The target is a carboxymuconolactone decarboxylase-like domain-containing protein. Its binding site is mostly helical, with loops along the edge, and the binder is a 66-residue minibinder. Every structure and binding effect here is computed; none is measured.

Target: MTARLDPFAAAPSLMKSWFSISTAVASSLESSLIELVKIRASQINGCANCINMHTAEARAKGESEQRIYLLSAWREAPCYTDRERAALAWTETLTRLSEGHAHAAAYEALKAEFTEEEQVKLTLMINIINGWNRLAVGFGLWVEPAAAKAIAEKAVA

Starting binder: DVKLTDEEFQELAEIAIEEFDKFLEENPDITWQSVLAKGGSDFLYDLVQFIAAGNDPDDFFEELFR

The site includes the target's aromatic F8 and F19, a helical face running from K16 to S27, the charged E57 and K61, and a loop from L141 to A146. Substitutions are always in the binder, and each trial is compared with the parent, the best design so far.

Should D6→E + L44→F go into affinity maturation? Binder D6 forms a salt bridge with target K121 near the like-charged E117, and L44 rests on target F19 and T23.

Result: No; predicted binding weakens, and the parent stays. F44 adds target S20, but E6 loses the bridge while staying near E117. Either substitution could be responsible.

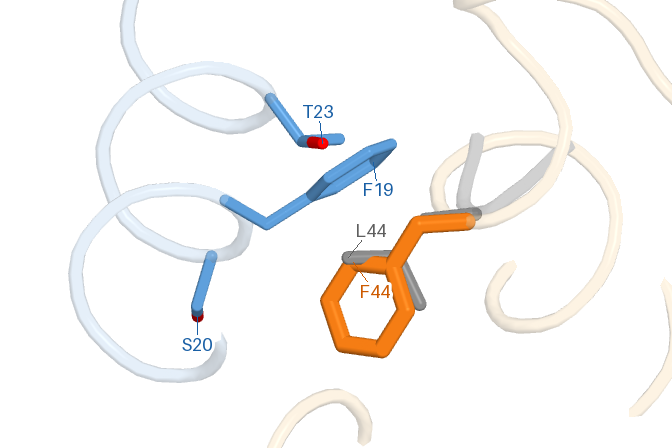
L44→F beside target F19, S20 and T23, with the old side chain gray, the new one orange and target residues blue. Dashes in these pictures mark polar contacts in a single prediction; some don't hold up in repeat predictions, and the text doesn't count them.

What is the predicted effect of W32→Y + L36→D? Both original residues touch target F19, and W32 also meets F8.

Result: Strongly negative. Y32 keeps both aromatic partners and adds target K16, while D36 leaves F19 for V143. Putting a charge in this greasy patch is the likelier problem.

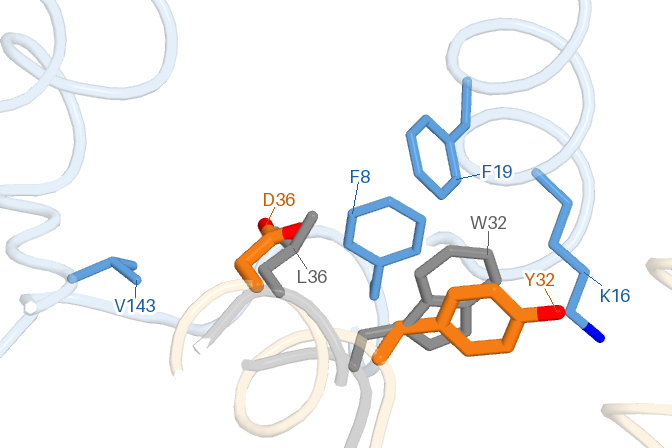
W32→Y + L36→D with target F8, K16, F19 and V143.

Would A37→E outcompete the parent? Binder A37 makes a backbone-to-backbone hydrogen bond with target A146.

Result: Plausibly not; the models look evenly matched, so the parent stays. E37 keeps the bond, which needs no particular side chain.

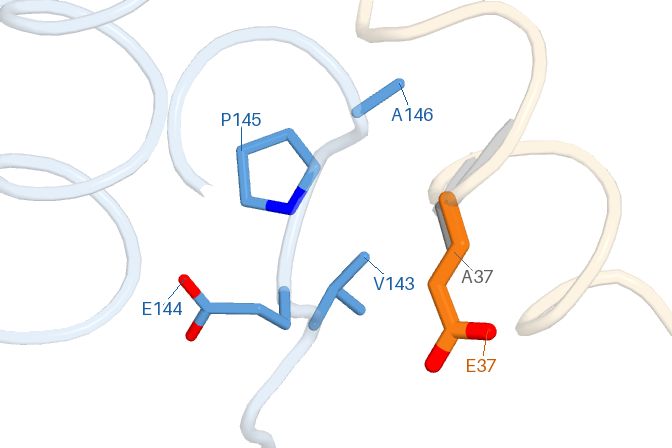
A37→E beside target V143 to A146.

True or false: A13→W would favor binding. Binder A13, in the first helix, only grazes target S20.

Result: False; predicted binding falls sharply. W13 hydrogen-bonds to target S20 and leans on T23, but binder F9 loses T23 and D6 loses its salt bridge. The large ring probably crowds the helix.

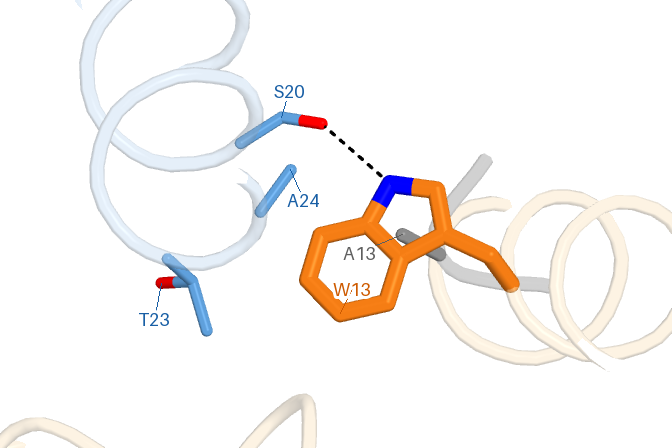
A13→W with target S20, T23 and A24.

Could F9→Y + A37→F cost the binder some grip? Binder F9 lies across target T23, A24 and S27, while A37 bonds to the A146 backbone.

Result: Yes, the modelled grip loosens greatly. The binder shifts, Y9 loses target S27, and the backbone bond disappears. Either added bulk could be forcing the move.

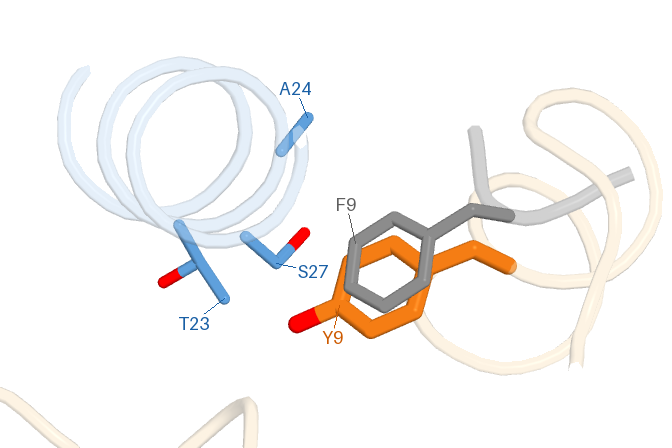
F9→Y with target T23, A24 and S27.

True or false: L36→I would outperform the parent. Binder L36, in the second helix, touches target F19.

Result: True, in the prediction, and this becomes the parent. I36 reaches target F8 and V143 as well as F19. Branching closer to the backbone seems to fit this hydrophobic patch better at no extra size.

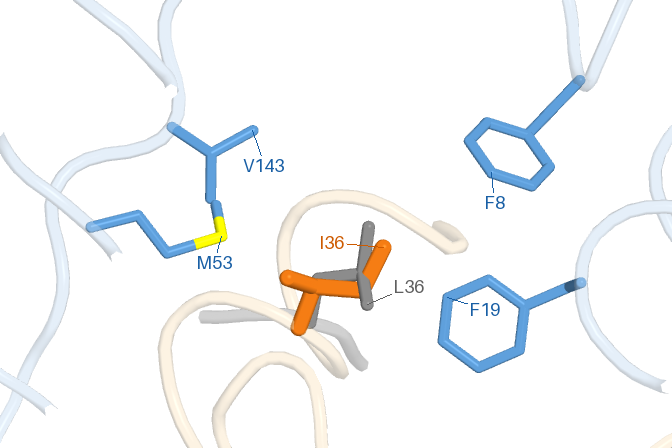
L36→I among target F8, F19, M53 and V143.

Should F9→L + A13→L go into affinity maturation? In this parent, F9 covers target T23 and A24, and A13 has no steady partner.

Result: Yes; predicted binding improves, and both are carried forward. L9 keeps target A24, while L13 takes up T23 and A24. Two medium side chains may share this surface better than a large and a small one, though neither is tested alone.

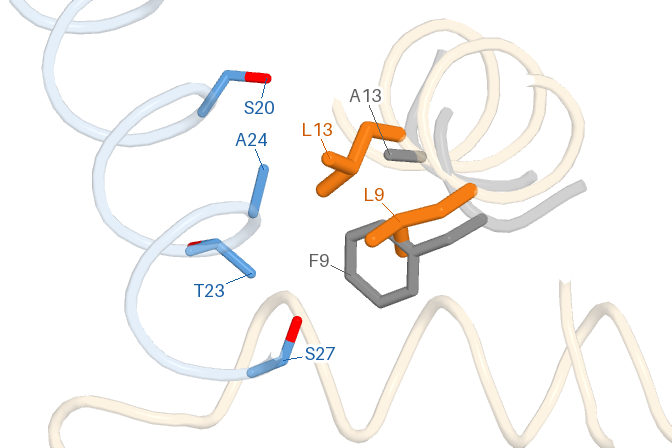
F9→L + A13→L along target S20, T23, A24 and S27.

What is the expected effect of L13→K + W32→F? Binder L13 covers target T23 and A24, and W32 meets F8, K16 and F19.

Result: Very negative. K13 merely brushes target A24, and F32 loses K16. Lysine is probably a poor cover for a small nonpolar surface, but both sites lose contact.

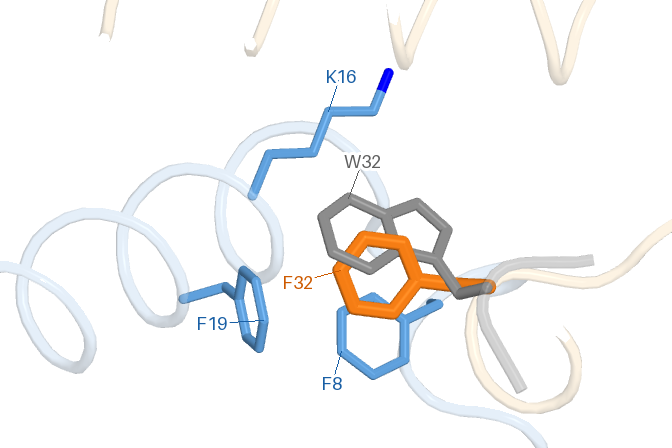
W32→F with target F8, K16 and F19.

Would Q33→M + A37→E outcompete the parent? Binder Q33 hydrogen-bonds to target D6 and touches V143; A37 holds the A146 backbone.

Result: Plausibly not; the prediction is about level, and the parent stays. M33 lies against target D6, F8 and V143, and E37 adds E144. The extra packing may just offset the lost side-chain hydrogen bond.

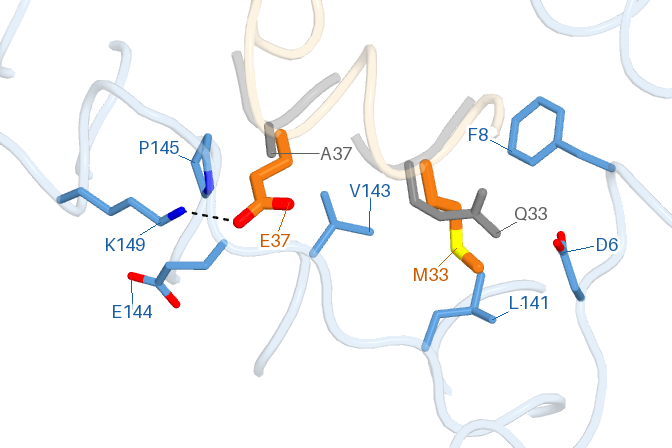
Q33→M + A37→E near target D6, F8, V143 and E144.

True or false: L13→R + Q33→N + S41→E + D42→E would favor binding. Binder L13 covers target T23 and A24, and Q33 bonds to D6. In a binder loop, S41 hydrogen-bonds to target E57 and D42 pairs with K61.

Result: False; it is predicted to disfavor binding strongly. The binder shifts, and E41 abandons target E57 for a salt bridge with K38. Repulsion between the two glutamates is a plausible cause, though four substitutions cloud the picture.

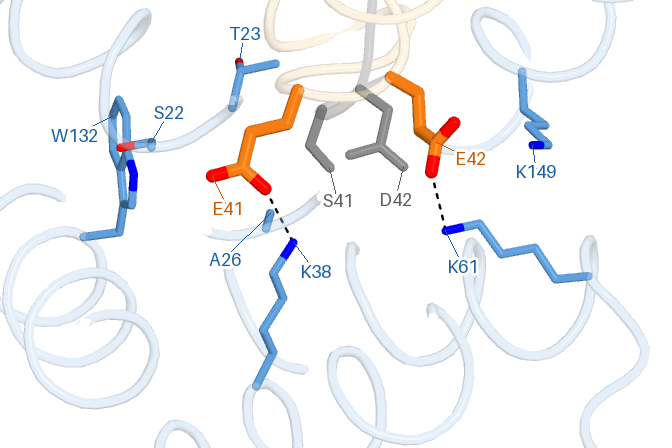
S41→E + D42→E near target S22, T23, K38 and K61.

Could W32→Y + Q33→M + V35→A + A37→E loosen the grip? Binder W32 meets target F8, K16 and F19, Q33 meets D6 and V143, and A37 bonds to A146. V35 has no steady contact.

Result: No, the predicted grip tightens, and all four enter the parent. Y32 keeps the same partners, M33 touches target F8, E37 adds V143, and A35 makes no steady contact. The earlier tie for M33 with E37 points toward Y32 or A35, but the contacts don't explain the gain.

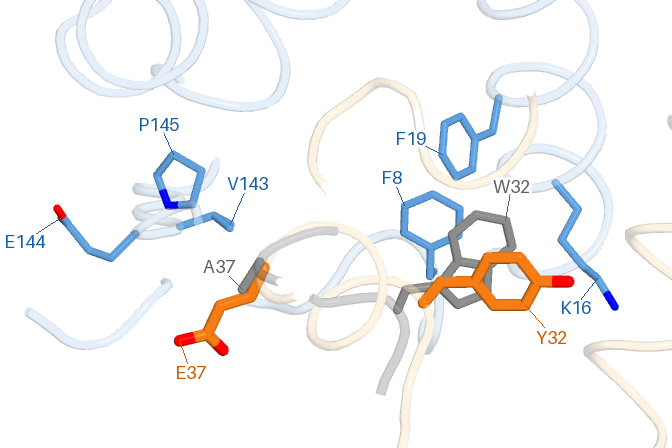
W32→Y + A37→E with target F8, K16, F19 and V143.

True or false: I17→V would outperform the parent. Binder I17 lightly brushes target K16 and S20.

Result: False; it is expected to underperform. V17 grazes only target S20, which suggests that even glancing contact benefits from the longer side chain.

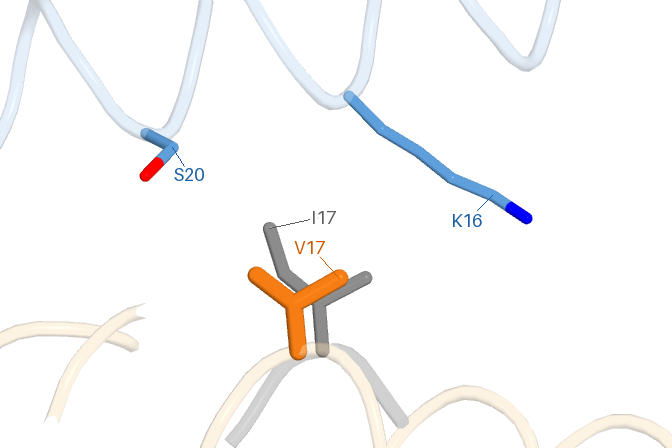
I17→V beside target K16 and S20.

Should D6→F + I17→A go into affinity maturation? Binder D6 sits near the like-charged target E117, and I17 skims K16 and S20.

Result: No; computed binding drops steeply. F6 reaches target A24, but binder L9 loses that residue and A17 loses K16. Removing the repulsion apparently cannot make up for the disturbed packing.

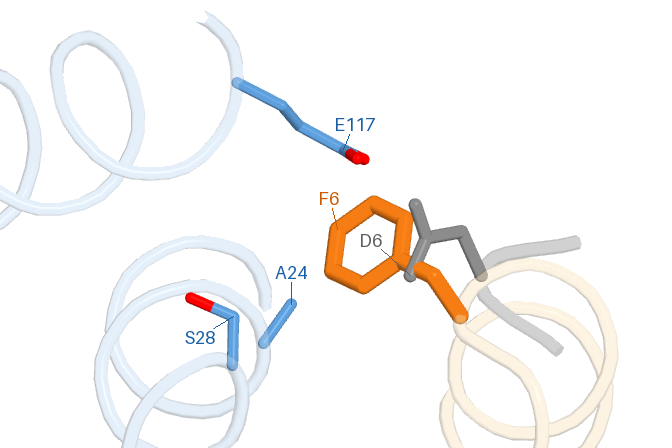
D6→F with target A24, S28 and E117.

What is the modelled effect of L13→A + Y32→F? Binder L13 covers target T23 and A24, and Y32 meets F8, K16 and F19.

Result: Strongly negative. F32 keeps all three partners, whereas A13 only skims target S20. Uncovering T23 and A24 is the visible loss, though the missing tyrosine hydroxyl may matter too.

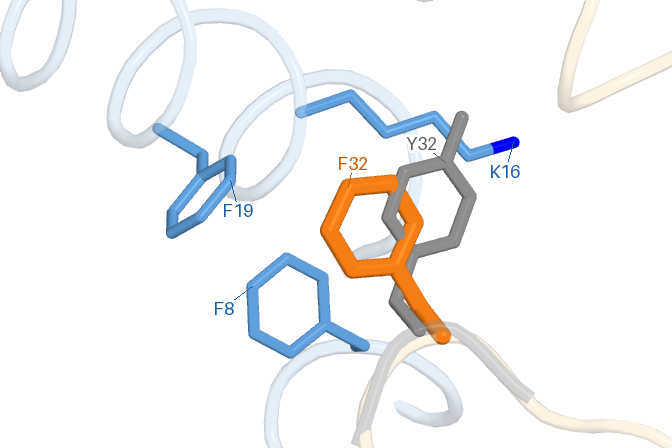
Y32→F with target F8, K16 and F19.

Would L44→I outcompete the parent? Binder L44, in the third helix, spans target F19 and T23.

Result: No, it is predicted to lose. I44 keeps F19 but misses T23. The swap that helped at position 36 hurts here, presumably because leucine's shape suits reaching both partners.

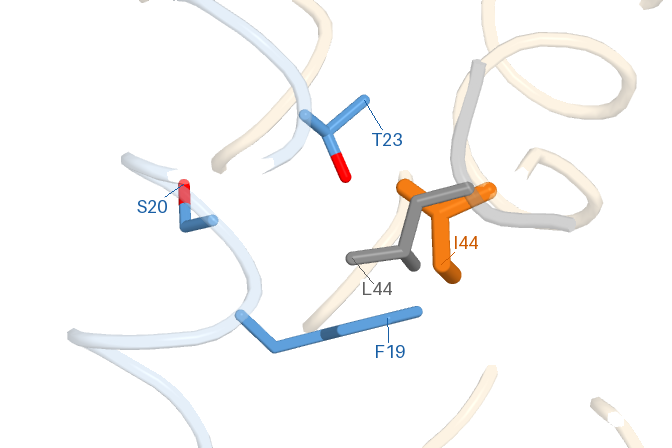
L44→I with target F19, S20 and T23.

True or false: D6→M + L9→W would favor binding. Binder D6 lies near target E117, and L9 touches A24.

Result: False; modelled binding weakens. M6 makes only faint contact, and W9 trades target A24 for S27. The tryptophan may be too bulky to sit where leucine does.

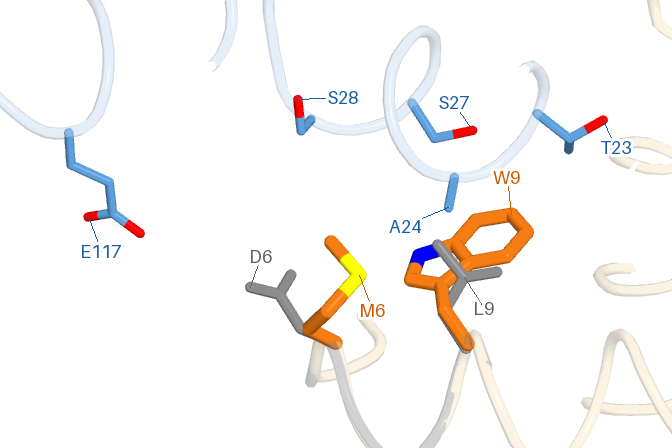
D6→M + L9→W near target A24, S27, S28 and E117.

Could Y32→M + E37→L + D42→E + L44→F cost some grip? Binder Y32 meets target F8, K16 and F19, and E37 meets V143 and A146. D42 pairs with target K61, and L44 spans F19 and T23.

Result: Yes, the expected grip is much looser. The binder shifts: M32 loses target F19, L37 loses the backbone bond and F44 loses T23, while E42 approaches the acidic E35 and E57. No single substitution can be blamed.

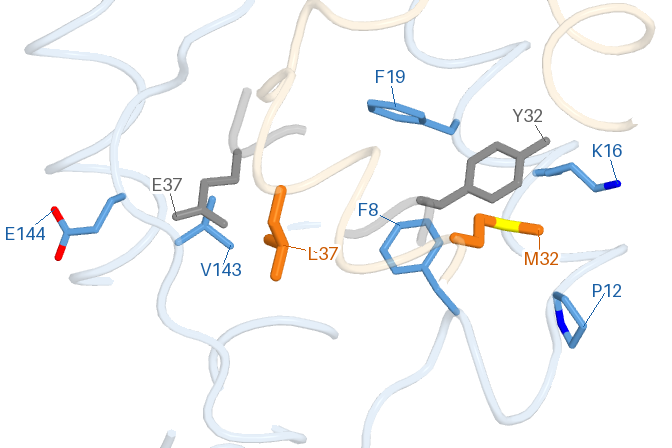
Y32→M + E37→L with target F8, P12, K16, F19 and V143.

True or false: S41→H would outperform the parent. Binder S41 hydrogen-bonds to target E57 through both backbone and side chain.

Result: False; the prediction is weaker binding. H41 gains target M53, H54 and W132 but keeps only the backbone bond. Serine's hydroxyl seems worth more than the added packing.

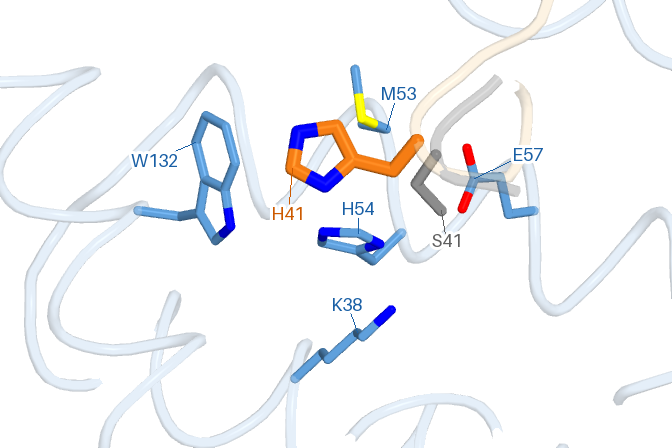
S41→H among target M53, H54, E57 and W132.

Should I36→M + S41→Y go into affinity maturation? Binder I36 rests on target F8 and F19, and S41 holds E57.

Result: No; predicted binding suffers badly. M36 adds target W132 and V143, and Y41 meets M53, H54 and W132. The side-chain bond to E57 is lost again, and the two larger residues may crowd each other.

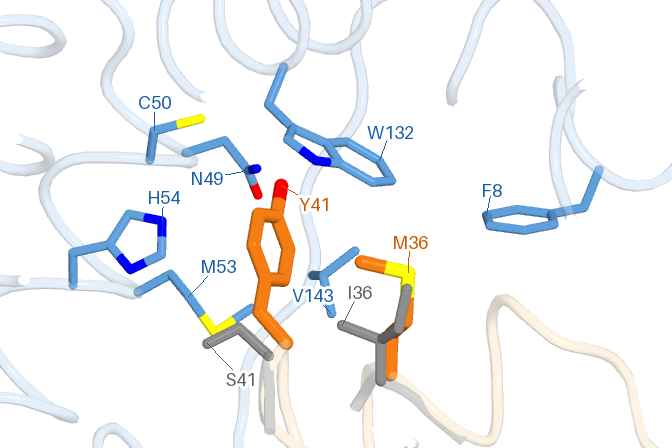
I36→M + S41→Y with target F8, M53, H54, W132 and V143.

The best design comes from trial 11 and carries F9→L + A13→L + W32→Y + Q33→M + V35→A + L36→I + A37→E. It is predicted to bind far better than the start, with a confidently modelled interface.

Final binder: DVKLTDEELQELLEIAIEEFDKFLEENPDITYMSAIEKGGSDFLYDLVQFIAAGNDPDDFFEELFR

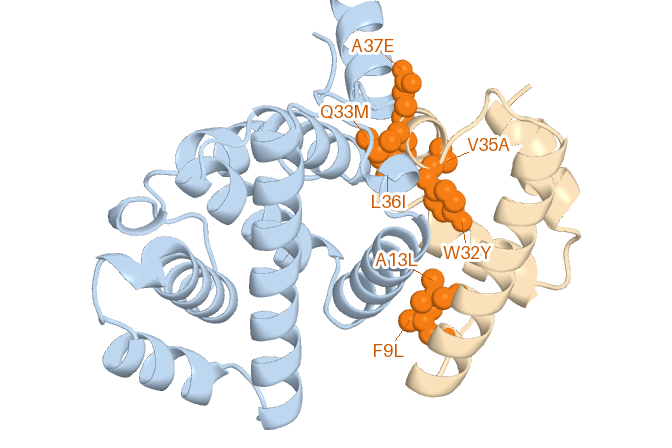
The final complex, with the target pale blue, the binder pale orange and the changed side chains as orange spheres.

What does this target want? The predictions favor a well-fitted hydrophobic core around target F8 and F19, built from binder Y32, I36, F43 and L44. Shape matters, with isoleucine preferred at 36 and leucine at 44. Along target T23 and A24 they favor the leucine pair at 9 and 13, and nearby they prefer isoleucine to smaller residues at 17.

At the polar edges, the favored design keeps binder S41 bonded to target E57, D42 paired with K61, D21 paired with K16, and the backbone of position 37 bonded to A146. Position 37 accepts either alanine or glutamate.

The predictions argue against tryptophan at 13 and larger residues at 41. Charges at 13 or 36 and phenylalanine at 32 also fare poorly, though only tested alongside other substitutions. Above all, extra contacts tend not to pay when they displace a hydrogen bond or a neighbor's packing.